A nanobody against a DUF3168 domain protein

The surface this nanobody covers, on a DUF3168 domain-containing protein from Burkholderiales, is a patch of aromatic and aliphatic side chains with charged residues around it. It spans the start of a helix and the neighbouring strands and loops. Every structure and outcome here comes from prediction, and no binding has been measured.

Target: MSIQNQLFTLLSGGATLAGARIYPLTAPDGVVRPYITYQRIFSNSENVLSGSTNLFNTRMQIDMYALIYFDAISLAAQVDSLMSSWIVQNVSLLSRDFYEDAVKLFRVSVDYSIWH

Starting nanobody: QVQLQESGGGLVQAGGSLRLSCAASGSSFSFSFAGWYRQAPGKQREFVAISNSRSAVYAGSVKGRFTISRDNAKNTVYLQMNSLEPEDTAVYYCNVFVDEKEYWGQGTQVTVSA

Numbering is sequential along each chain and follows no antibody scheme. The binder's framework supplies much of the starting interface: Y37, F47 and W104 cover the target's I68, Y99 and F106, while Q44 and E46 meet its R33 and K104. From the CDRs, F33, I50 and F97 rest on the target's helical Y69 and F70. Each candidate is made from the running best and compared with it.

The first candidate, I50N+A59K+F97L, comes out behind in the prediction. Originally I50 lies against the target's Y69, A59 grazes its Y99 and D101, and F97 touches its F70. The variant has no reliable placement on the target, and the loss cannot be assigned to any one edit.

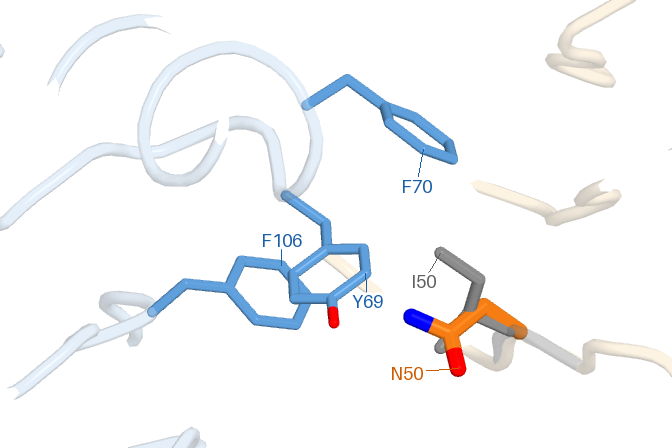
I50N laid onto the earlier pose near target Y69, F70 and F106, with the old side chain gray, the new one orange and target residues blue. Only one of the repeated predictions is pictured each time, with dashes for its possible hydrogen bonds; the text goes by what most predictions agree on, which may be fewer bonds.

E102L is predicted to be damaging. This CDR3 glutamate sits near the target's D71, so removing its charge might be expected to relieve repulsion. Instead the binding mode becomes uncertain, which the original contact does not explain.

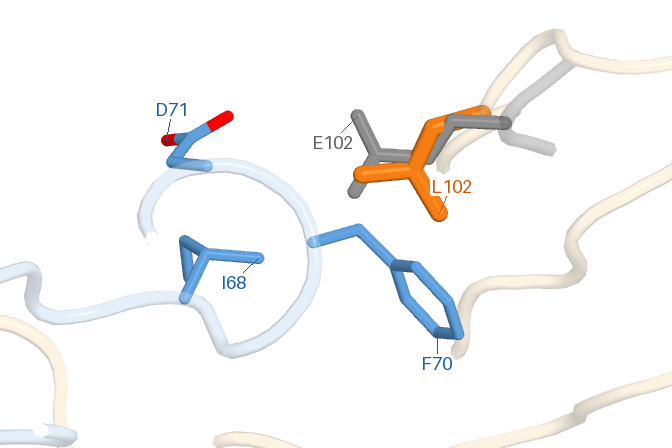
E102L near target I68, F70 and D71.

With E102P, predicted binding is weaker. Proline also removes the charge beside the target's D71, and again no dependable pose emerges. It may strain the loop too, but neither replacement suggests that simply neutralising this position helps.

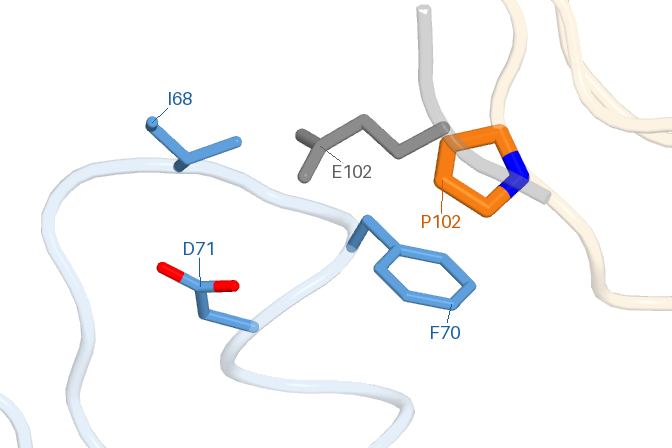
E102P near target I68, F70 and D71.

Predicted affinity decreases with F33N. The CDR1 phenylalanine lies against the target's Y69 and F70, whereas the asparagine variant cannot be placed with confidence. A small polar amide is probably a poor cover for aromatic rings.

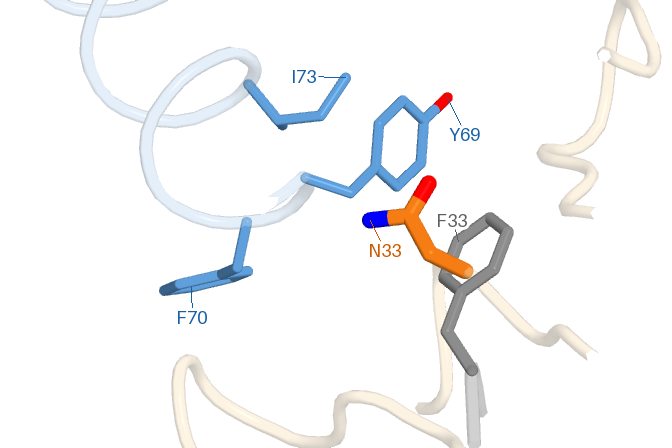
F33N near target Y69, F70 and I73.

F33L+F97Y is predicted to be advantageous and becomes the running best. Leucine keeps the contact with the target's Y69 but gives up F70, which tyrosine at binder position 97 still touches. The contacts show no obvious source for the gain, and either edit could be responsible.

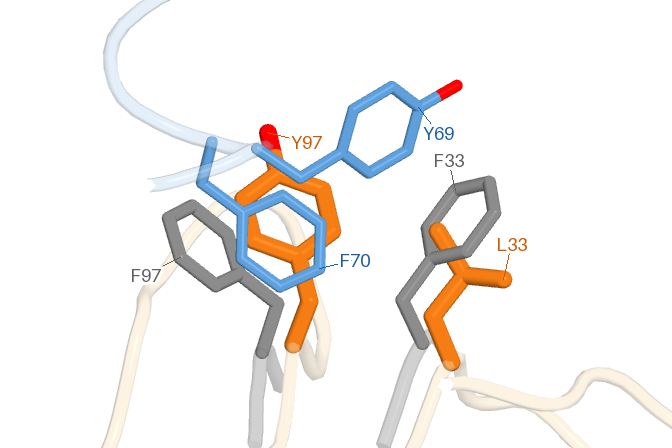
F97Y and F33L with target Y69 and F70.

L33W is predicted to be tolerated, with essentially no change. The indole reaches the target's F70 as well as Y69, so there is room for a large ring, though the extra reach brings no evident benefit here. The running best keeps leucine.

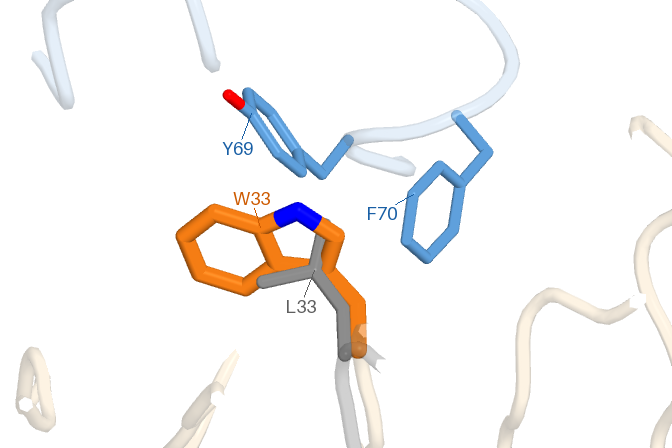
L33W with target Y69 and F70.

L33E falls far behind in the prediction. Leucine's contact with the target's Y69 gives way to an unresolved pose. Burying a carboxylate against aromatic rings is costly, and together with the asparagine result this suggests that position 33 needs a hydrophobic side chain.

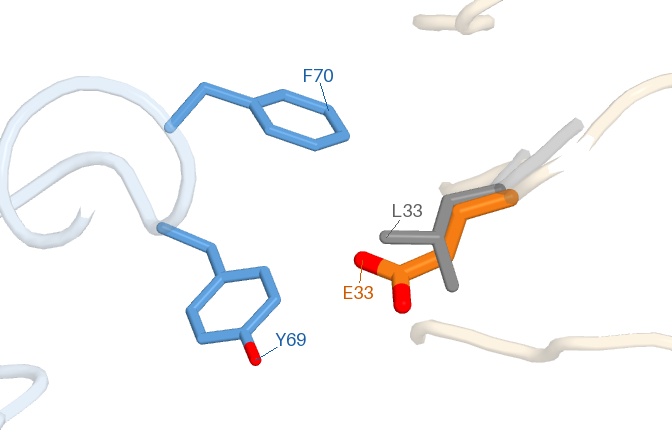
L33E laid onto the earlier pose near target Y69 and F70.

For A59Y, predicted binding is much weaker. The CDR2 alanine only brushes the target's Y99 and D101, and with tyrosine there is no trustworthy pose. The ring may be too bulky next to binder G60, whose backbone hydrogen-bonds to D101.

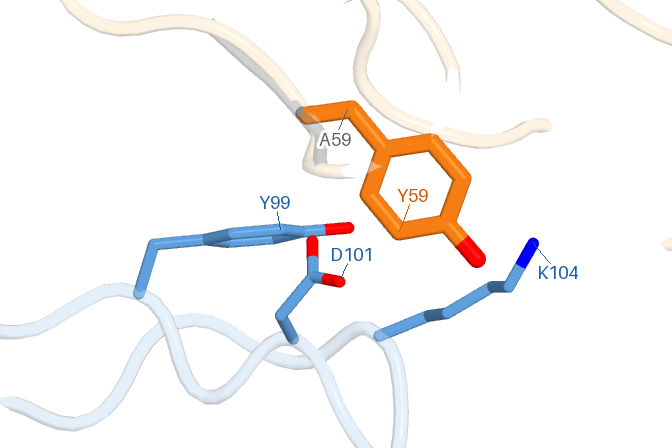
A59Y laid onto the earlier pose near target Y99, D101 and K104.

Predicted affinity increases with Y97V, which is carried forward. Both side chains rest against the target's F70, so this CDR3 contact does not require a ring. The compact, beta-branched valine may fit more comfortably or steady the base of the loop, though the contacts alone cannot tell us.

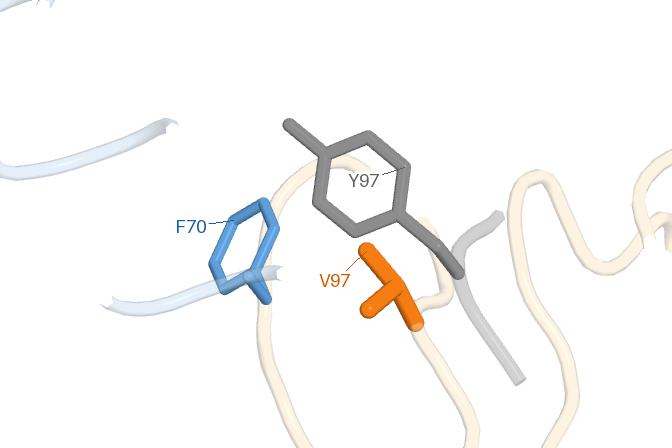
Y97V with target F70.

E100L is predicted to be severely damaging. This CDR3 glutamate only skims the target's F70, and although leucine might seem a natural partner for that ring, the variant has no well-defined binding mode. So marginal a contact does not account for the size of the loss.

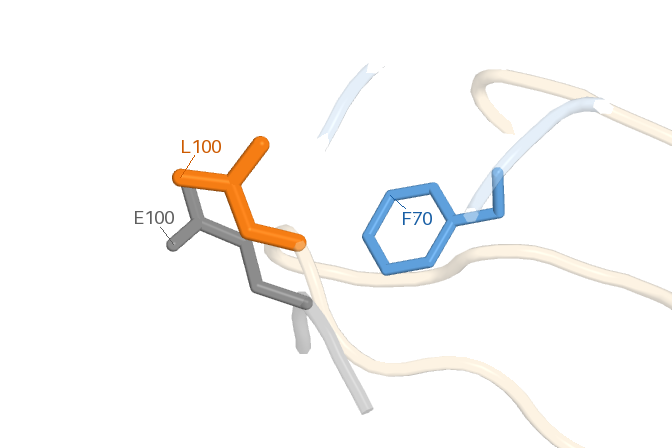
E100L near target F70.

V57F comes out ahead in the prediction and joins the running best. The CDR2 valine makes no lasting contact with the target, whereas phenylalanine reaches its Y99, a strand residue already touched by binder F47. Extending the hydrophobic cover over that ring is the likely source of the gain.

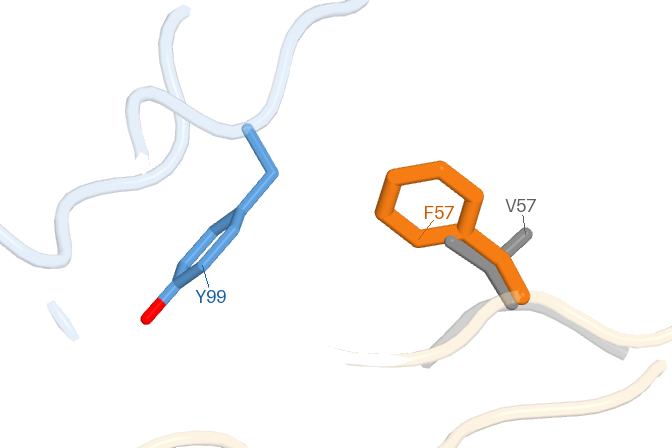
V57F with target Y99.

With S32D+L33W+E100L, predicted binding is stronger, and all three edits are kept. Where L33 touches only the target's Y69, W33 spreads over Y69, F70 and I73. Position 32 has no steady contact before or after, and L100 skims F70 as the glutamate did. The broader tryptophan contact is a plausible contributor, but on earlier backgrounds L33W alone was neutral and E100L alone was very damaging in the prediction. Either the combination or the changed background seems to matter, and no single edit can take the credit.

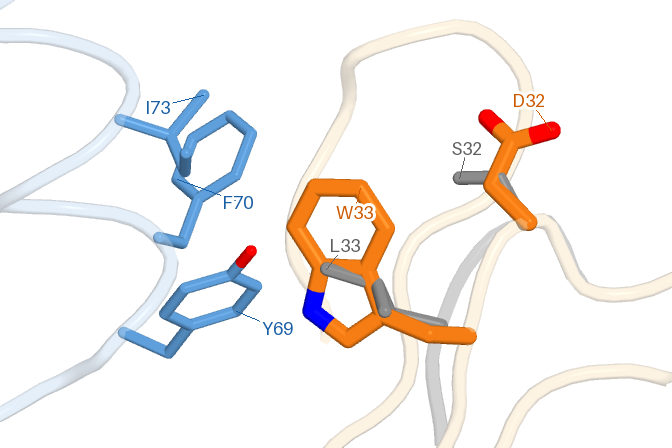
L33W and S32D with target Y69, F70 and I73.

Predicted affinity decreases sharply with V97L. Leucine still meets the target's F70, and binder N95 now touches that ring too, so lost contact is not the explanation. Since valine is also preferred to tyrosine, its compact shape may suit this spot, with longer side chains shifting the fit.

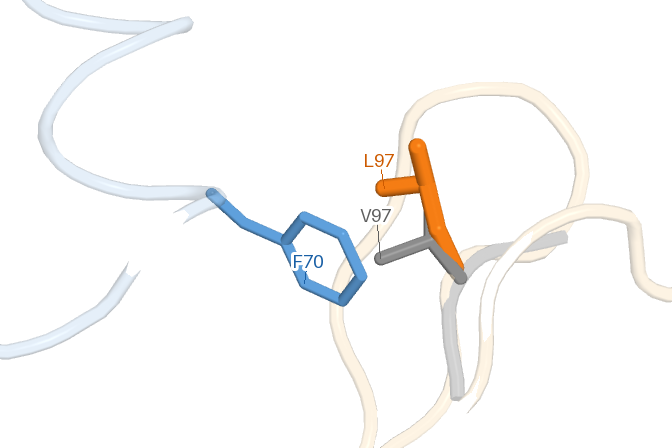
V97L with target F70.

F57W+L100D+E102Y lands well behind in the prediction. W57 loses the phenylalanine's contact with the target's Y99, and D100 loses the light touch on its F70. Y102 lies against F70, as E102 does in the running best, and replaces the like-charge pairing with a hydrogen bond to the target's D71. That attractive bond does not rescue the candidate. The loss at Y99 may contribute, but the edits are not separated.

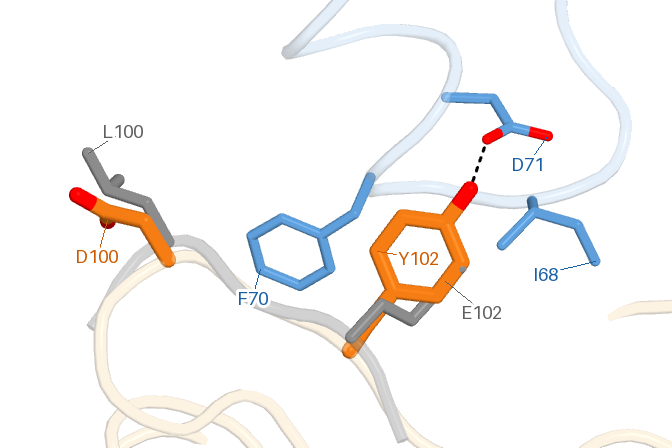
E102Y and L100D with target I68, F70 and D71.

I50R+F57Y+L100I is predicted to be highly damaging. The original residues touch the target's Y69, Y99 and, faintly, F70, respectively, while the variant has no credible pose. A long, charged arginine in place of the isoleucine against Y69 is a reasonable suspect, though unproven.

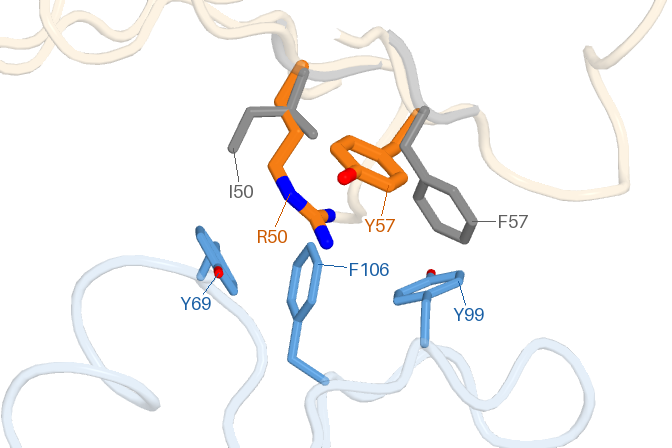
I50R and F57Y laid onto the earlier pose near target Y69, Y99 and F106.

Predicted binding is far weaker for I50V+E102D, and the complex is no longer modelled with confidence. Each edit shortens a side chain by one carbon. Valine may fall short of the target's Y69, or aspartate may lose the contact with its F70 while keeping a negative charge near D71.

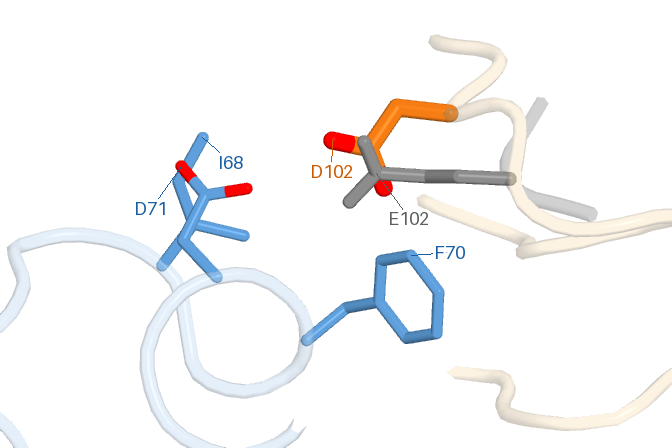
E102D near target I68, F70 and D71.

With A59S+E102W, predicted affinity drops steeply. Serine adds a hydroxyl where alanine brushes the target's Y99 and D101, and tryptophan brings a large ring to the glutamate's place beside its F70 and D71. Without a reliable pose, either edit could be the cause.

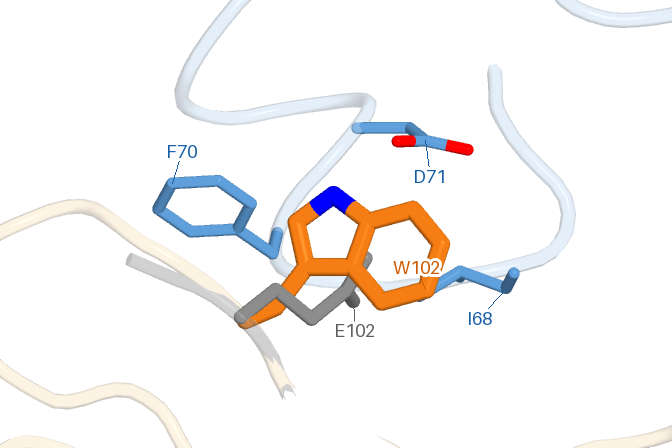
E102W near target I68, F70 and D71.

The best design overall carries S32D+F33W+V57F+F97V+E100L. It comes out far ahead of the start in the prediction, with an interface modelled at moderate confidence.

Final nanobody: QVQLQESGGGLVQAGGSLRLSCAASGSSFSFDWAGWYRQAPGKQREFVAISNSRSAFYAGSVKGRFTISRDNAKNTVYLQMNSLEPEDTAVYYCNVVVDLKEYWGQGTQVTVSA

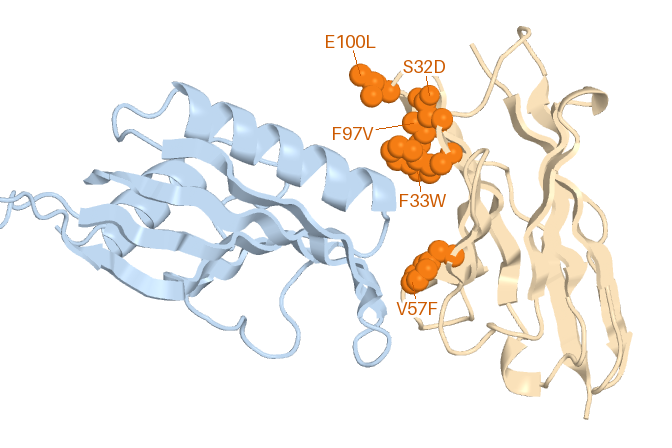
The whole final complex, with the target pale blue, the binder pale orange and side chains that differ from the start as orange spheres.

For this target, the predictions favor hydrophobic cover of its Y69, F70 and Y99. On the binder, that means a sizeable nonpolar residue at 33 (tryptophan in the best design), a compact valine at 97 and phenylalanine at 57. Isoleucine is the safest choice at 50, although it was only ever replaced alongside other edits. D32 and L100 are supported only in combination with W33.

The rest of the modelled interface rests on framework residues that were never varied. Binder Y37, F47 and W104 provide aromatic cover for the target's I68, Y99 and F106, with Y37 also hydrogen-bonding to the backbone of Y69. Binder Q44 hydrogen-bonds to the target's R33 and touches its L67, E46 forms a salt bridge with its K104, and the backbone of G60 bonds to its D101.

The predictions argue against asparagine or glutamate at binder position 33, leucine at 97 and a bulky ring at 59. They also favor leaving E102 in place, because despite its like-charge neighbour on the target, every candidate that replaces it comes out behind.